Scientist: How does a small helical binder grip a mostly helical site where glycines and alanines offer little to hold, and methionines and aromatic rings lie among charged groups? The target is a DUF732 domain-containing protein from Rhodococcus, possibly just one domain of it.

The target sequence is: MTHIRRIRSLTALLPLTAVLLGGCSAASSEPASADGAACVDATLPNATAEELVDVLRPRGDGTADSVEQNLVDQFAAARPAQVERVEQSAVFKNVPEDGDAGFAGAVCADSRWDDITAGAVTLSPRTERAAIISAGHGYCDAYEQMLPAAVSTGSWDDWAGFTVSMVGARQSALDAAKAAGRDSATEQQALEEETRALDAARQHICPQFEN

The starting minibinder, 65 residues long, is: MTRKEDKRFYAESLINFFEKEEGVEFDEKTKKKIVKLSELYSPPQKYILVRRVDKIVTKIKKARR

Computed backbone of the complex, before any changes:
């Protein structure tokens, strides 16, 4: 699931929560995914602030109803403020025309999104696309929020250095597989896919940030 | 690999990355906290986990003087 189980106050600097849930091709690709067509649809406008916030709505995962209802109620109460926060963000205000479509087009085929609909809940094609796009906005927001500390501690100061930090777990996993003599193709693919998502986010969603 | 196992593996890889690259050592309580936090985030949201761990590292470095 998708995967929003409770609100974490520390994530107030980023899109809320934790929490959260479910995922079609008219493309000439043969597979099976009806949601592929919606994701690559270049005619769709940039996501609204409501769409970006609503991907975080708690969805059922088979747990107790009372726990889920409290999360639903907390989300509903916070939603107006979260929409306003997105609308006021420099990242959201500056998304280029067709930027979300450009991001989605670059990353929609990547296997890293297979888990986006992992719950028992089915998302509309438009909502699945918004969940993918929200990752791109999330990278841009994270860069803006983390940059002052990164500069002050001498860690990194541009998007290339930020990318190294964001893919660090993937790089560590790849290095460990190679050191153990294991097949590392899965770890290599995960690193490549996350790197591609970061590159696409800067290119299409937040090109104002220094490469 | 299950989704829970995948989230745990990601968190452990992230811990190793920060310890190696930032010269910090997380105590076991903090490592368990990071693994538990990883359960909150879907694949599109993993940037949030990285940011939260980075804040922990920043606090450790500032406490050292």
């Amino acid at each position: 699931m998708t995967h929003i189980r409770r609100i974490r106050s520390l994530t107030a600097l980023l899109p809320l929560t934790a929490v959260l849930l479910g995922g079609c091709s008219a493309a000439s690709s043969e597979p099976a995914s009806a949601d592929g067509a919606a994701c690559v649809d270049a005619t769709l406008p940039n996501a609204t602030a409501e769409e970006l916030v609503d991907v975080l709505r708690p969805r059922g995962d088979g747990t107790a109803d009372s726990v889920e209802q409290n999360l639903v109620d907390q989300f509903a109460a916070a939603r107006p403020a979260q929409v306003e926060r997105v609308e006021q963000s420099a990242v959201f205000k500056n998304v280029p025309e067709d930027g979300d479509a450009g991001f989605a087009g670059a990353v929609c085929a990547d296997s890293r999104w297979d888990d986006i609909t992992a719950g028992a809940v089915t998302l509309s094609p438009r909502t699945e696309r918004a969940a993918i796009i929200s990752a791109g906005h999330g990278y841009c927001d994270a860069y803006e929020q983390m940059l002052p500390a990164a500069v002050s501690t001498g860690s990194w100061d541009d998007w290339a250095g930020f990318t190294v930090s964001m893919v660090g777990a993937r790089q560590s996993a790849l290095d460990a597989a190679k050191a153990a003599g294991r097949d590392s193709a899965t770890e290599q693919q995960a690193l490549e896919e996350e790197t591609r998502a970061l590159d696409a986010a800067r290119q299409h969603i937040c090109p104002q940030f220094e490469n | 690999m299950t989704r829970k196992e995948d989230k745990r593996f990601y968190a452990e890889s992230l811990i190793n990355f920060f310890e190696k690259e930032e010269g910090v050592e997380f105590d076991e309580k903090t490592k368990k906290k990071i693994v538990k936090l990883s359960e909150l985030y879907s694949p599109p949201q993993k940037y949030i986990l990285v940011r939260r761990v980075d804040k922990i590292v920043t606090k450790i470095k500032k406490a050292r003087r």

Colleague: We can compare substitutions, each made on the best design so far. Every structure and every effect on binding here is computed, not measured.

Scientist: What does R51F do in the binder's third helix?

Colleague: It is predicted to impair binding severely. Arg51 hydrogen-bonds to the target's Gln145 and rests against Met146. With phenylalanine, the binder cannot be placed reliably, so any reason is an inference, but a rigid ring may fit poorly where a flexible chain lies.

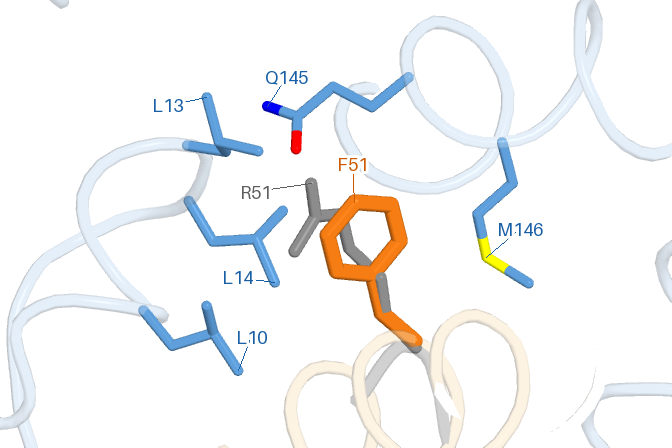
R51F laid onto the earlier pose, with the old side chain gray, the new one orange, and target residues, including Gln145 and Met146, blue. These views use one predicted model apiece and draw its polar contacts as dashes; the discussion ignores those that don't recur across predictions.

Scientist: And R3G, in the first helix?

Colleague: That is expected to hurt badly. Arg3 forms a salt bridge with the target's Asp115 and touches Ala118, whereas the glycine design has no dependable pose. Glycine removes the charge pair and may also loosen the helix.

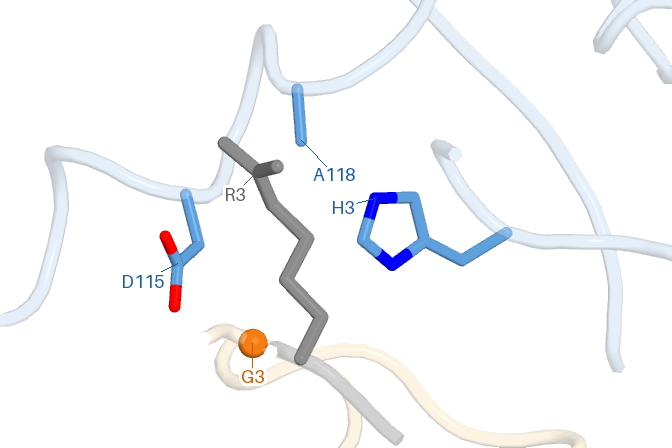
R3G laid onto the earlier pose, with target Asp115 and Ala118.

Scientist: What about L14A, further along that helix?

Colleague: It is predicted to be strongly deleterious. Leu14 lies against the target's Ala169, and no convincing arrangement emerges without it. Opposite such a small residue, the binder probably has to supply the reach and the nonpolar bulk.

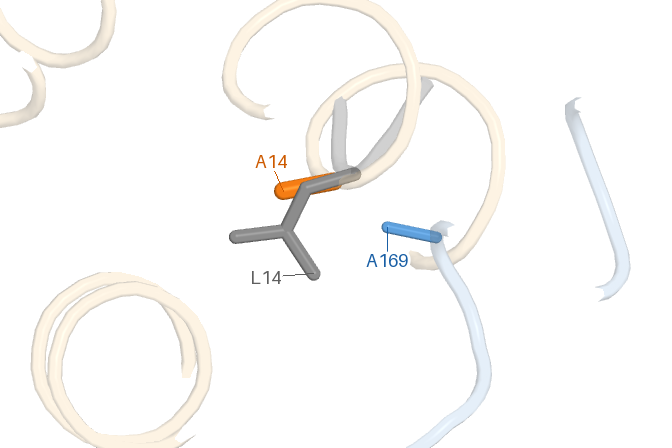
L14A laid onto the earlier pose, with target Ala169.

Scientist: How does P44A fare, in the loop before the third helix?

Colleague: It is predicted to improve binding, making this the best design so far. Pro44 sits against the target's Trp113 and Ile116, while alanine only grazes Trp113, Ala131 and Ala135. The binder shifts, and its Arg3 gains packing against target Asp115. A smaller, less constrained residue may let the rest of the interface settle better.

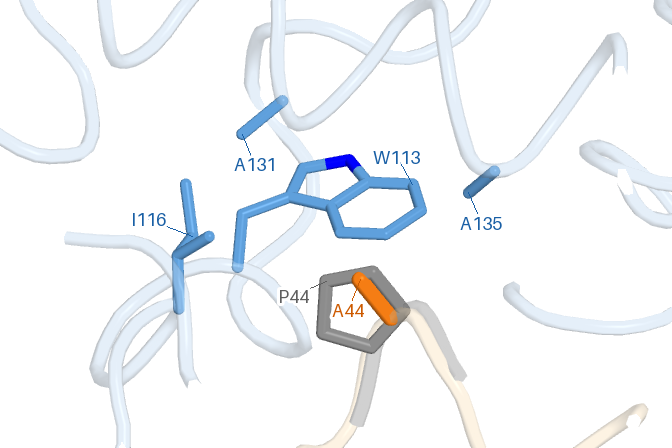
P44A with target Trp113, Ile116, Ala131 and Ala135.

Scientist: With Ala44 in place, what does R51M do?

Colleague: It is expected to help, and it is carried forward. The hydrogen bond to target Gln145 goes, but in an adjusted pose methionine nestles against Ala142, Gln145 and Met146. Since phenylalanine fares so poorly here, the patch seems to favor a nonpolar chain that can bend to fit.

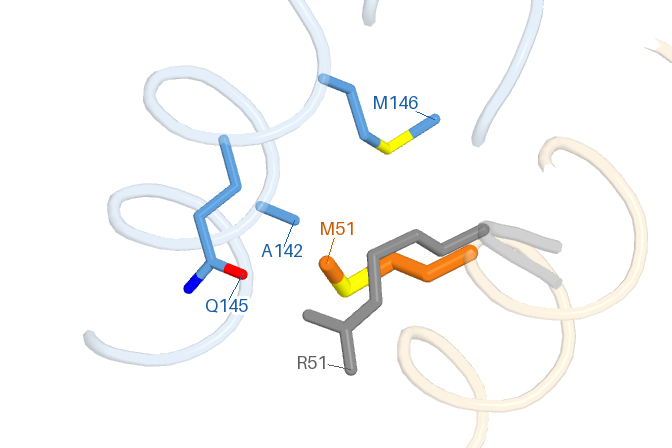
R51M with target Ala142, Gln145 and Met146.

Scientist: And G23K, in the loop after the first helix?

Colleague: It is predicted to be about neutral, so Gly23 stays. Although the pose moves, neither residue keeps up a contact with the target.

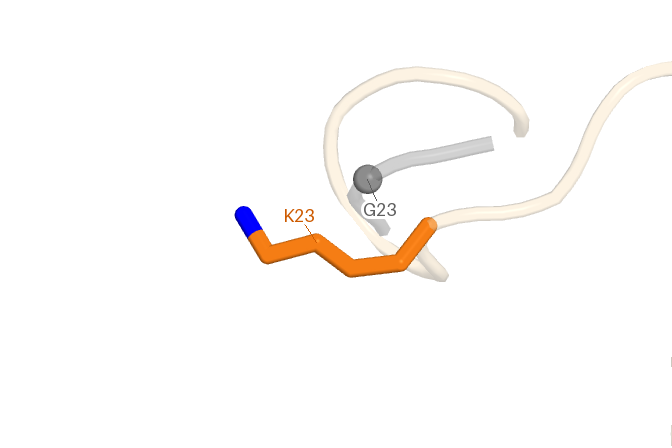
G23K, with no target residue near enough to draw.

Scientist: What happens with D6R, a charge reversal in the first helix?

Colleague: The substitution is predicted to be beneficial and joins Ala44 and Met51. Asp6, which lies near the target's negative Asp115 in the starting design, has no stable contact by this stage. Arginine makes a salt bridge to that carboxylate, a likely source of the gain. The binder also repositions, bringing its Pro43 against target Trp113.

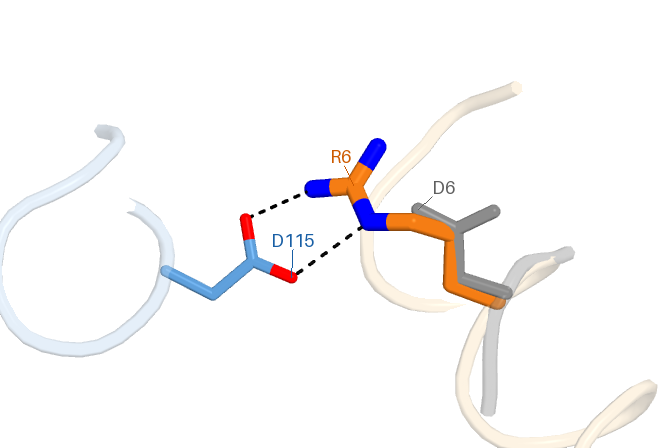
D6R with target Asp115.

Scientist: How about D54F, in the third helix?

Colleague: A large loss of binding is predicted. Asp54 leans on the target's Met146, and the phenylalanine design yields no trustworthy pose. Aromatic rings often pair well with methionine, but this one may be too bulky for the space.

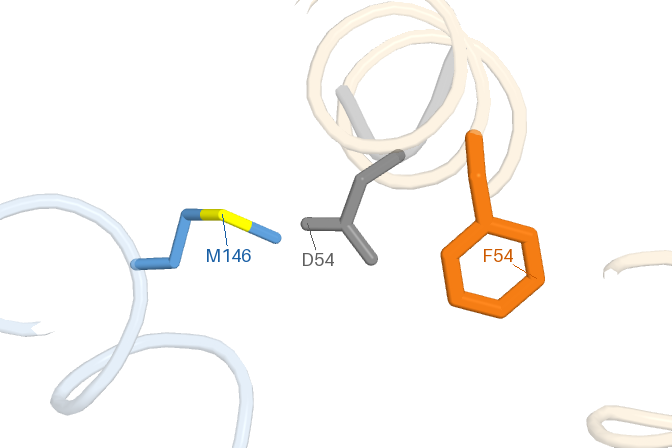
D54F laid onto the earlier pose, with target Met146.

Scientist: Back in the first helix, what does R6A do?

Colleague: It is expected to hurt, so Arg6 remains. Alanine has no lasting target contact, and both the salt bridge to Asp115 and the packing of binder Pro43 on target Trp113 disappear. This suggests that the positive side chain contributes something beyond merely replacing an acid.

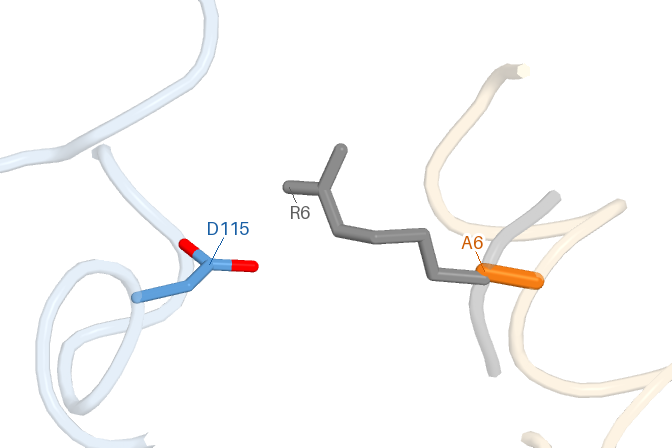
R6A with target Asp115.

Scientist: And Q45H, next to the binder's Ala44?

Colleague: That is predicted to impair binding. Gln45 touches the target's Leu56, and histidine keeps this contact while adding a hydrogen bond to Ser134 in a shifted pose. The contacts don't explain the loss, and an extra hydrogen bond is no guarantee of a gain.

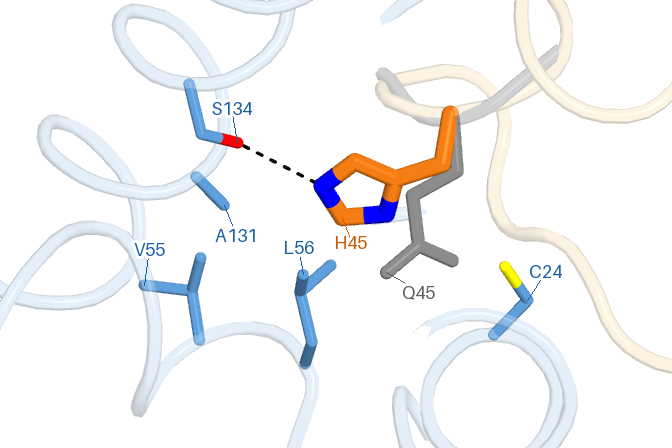
Q45H, with the old binder laid onto the new pose, near target Val55, Leu56 and Ser134.

Scientist: What about Y10F, which removes a hydroxyl from the first helix?

Colleague: It is predicted to be highly deleterious. Both rings lie against the target's Ala169 and Arg170, but the binder moves and its Pro43 parts from target Trp113. The hydroxyl appears to matter, although the ring's own contacts don't show why.

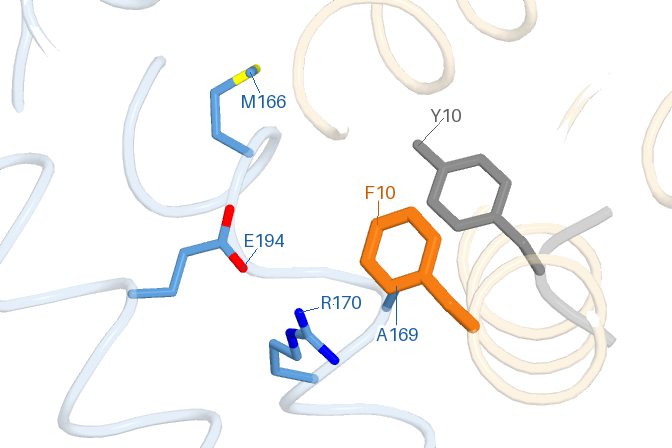
Y10F with target Met166, Ala169, Arg170 and Glu194.

Scientist: What does R65S do at the binder's C-terminus?

Colleague: Binding is expected to stay much the same, and the substitution is not kept. Neither arginine nor serine steadily engages the target.

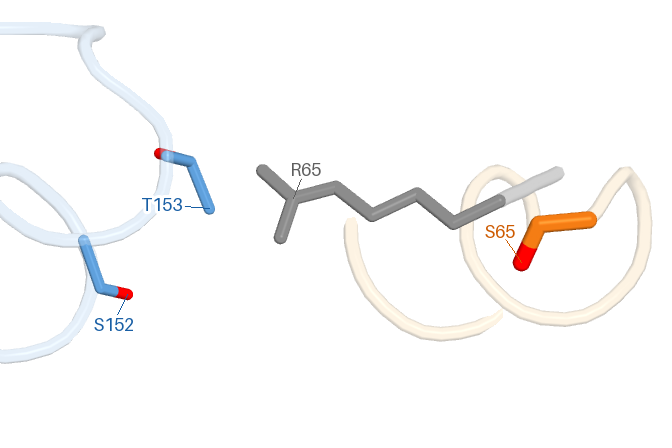
R65S with target Ser152 and Thr153.

Scientist: And F18Y, which adds a hydroxyl to the first helix?

Colleague: It is expected to hurt greatly. Phe18 has no regular partner on the target, and tyrosine just brushes Ser165. The pose changes, and binder Pro43 again loses target Trp113. Perhaps the hydroxyl disturbs how the helix sits, but so faint a contact hardly explains so large an effect.

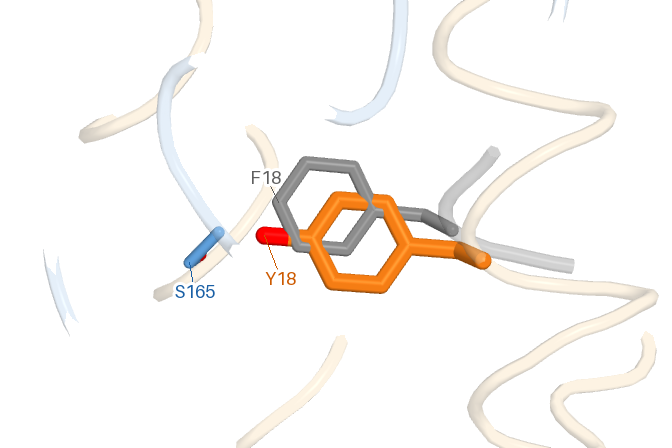
F18Y with target Ser165.

Scientist: How does the design with R65F fare?

Colleague: It is predicted to be roughly neutral, so Arg65 stays. Phenylalanine, like arginine, finds no consistent target contact. Charged, small polar and aromatic residues all seem tolerated at this end of the binder.

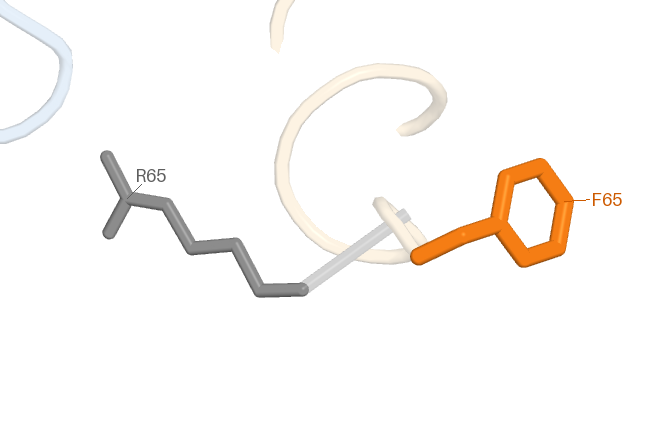
R65F, with the old binder laid onto the new pose and no target residue near enough to draw.

Scientist: What about V50Y, in the third helix?

Colleague: It is predicted to impair binding sharply. Val50 rests on the target's Met166, whereas tyrosine also reaches Met146 and Ser165, hydrogen-bonding to the serine. As the binder shifts, its Phe17 meets target Ala169 and its Pro43 gains a backbone hydrogen bond with target Arg112, but the one between binder Ser13 and target Ser172 breaks. Despite the added contacts, the large ring may lever the binder out of a better seat.

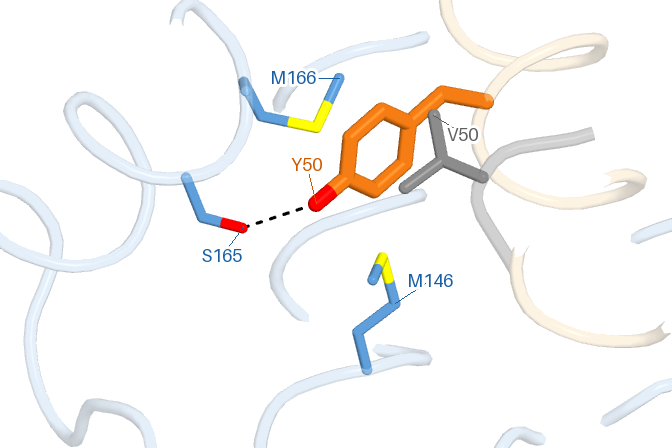
V50Y with target Met146, Ser165 and Met166.

Scientist: Which design is best overall?

Colleague: The one combining P44A, R51M and D6R. It is predicted to bind far better than the starting design, and its interface is modelled with confidence.

Its sequence is: MTRKERKRFYAESLINFFEKEEGVEFDEKTKKKIVKLSELYSPAQKYILVMRVDKIVTKIKKARR

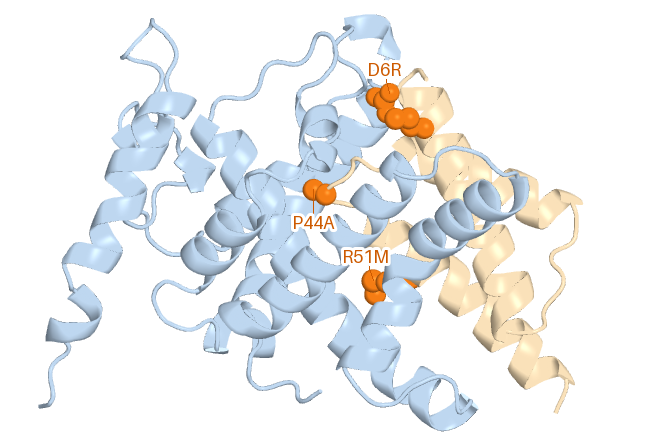
The whole final complex, with the target pale blue, the binder pale orange, and the side chains changed by D6R, P44A and R51M as orange spheres.

Scientist: So what does this target want from a binder?

Colleague: The predictions favor arginines at binder positions 3 and 6, facing target Asp115. In the best design, Arg6 makes the salt bridge and Arg3 hydrogen-bonds to that residue's backbone. Further along, the binder's Phe9, Tyr10, Ser13, Leu14 and Phe17 cover the target helix from Ser165 to Ala173, with tyrosine preferred over phenylalanine at 10 and leucine over alanine at 14.

In the loop, binder Pro43 lies against target Arg112, Trp113, Asp115 and Ile116, and the favored neighbors are a small alanine at 44 and glutamine at 45, beside target Leu56. In the third helix, binder Tyr47 covers target Gly138 and Tyr139. The predictions favor compact valine at 50 against target Met166, and flexible, nonpolar methionine at 51 against Ala142, Gln145 and Met146.

They argue against stripping the side chains at binder positions 3, 6 and 14, adding a hydroxyl to Phe18, or putting bulky aromatic rings at 50, 51 and 54.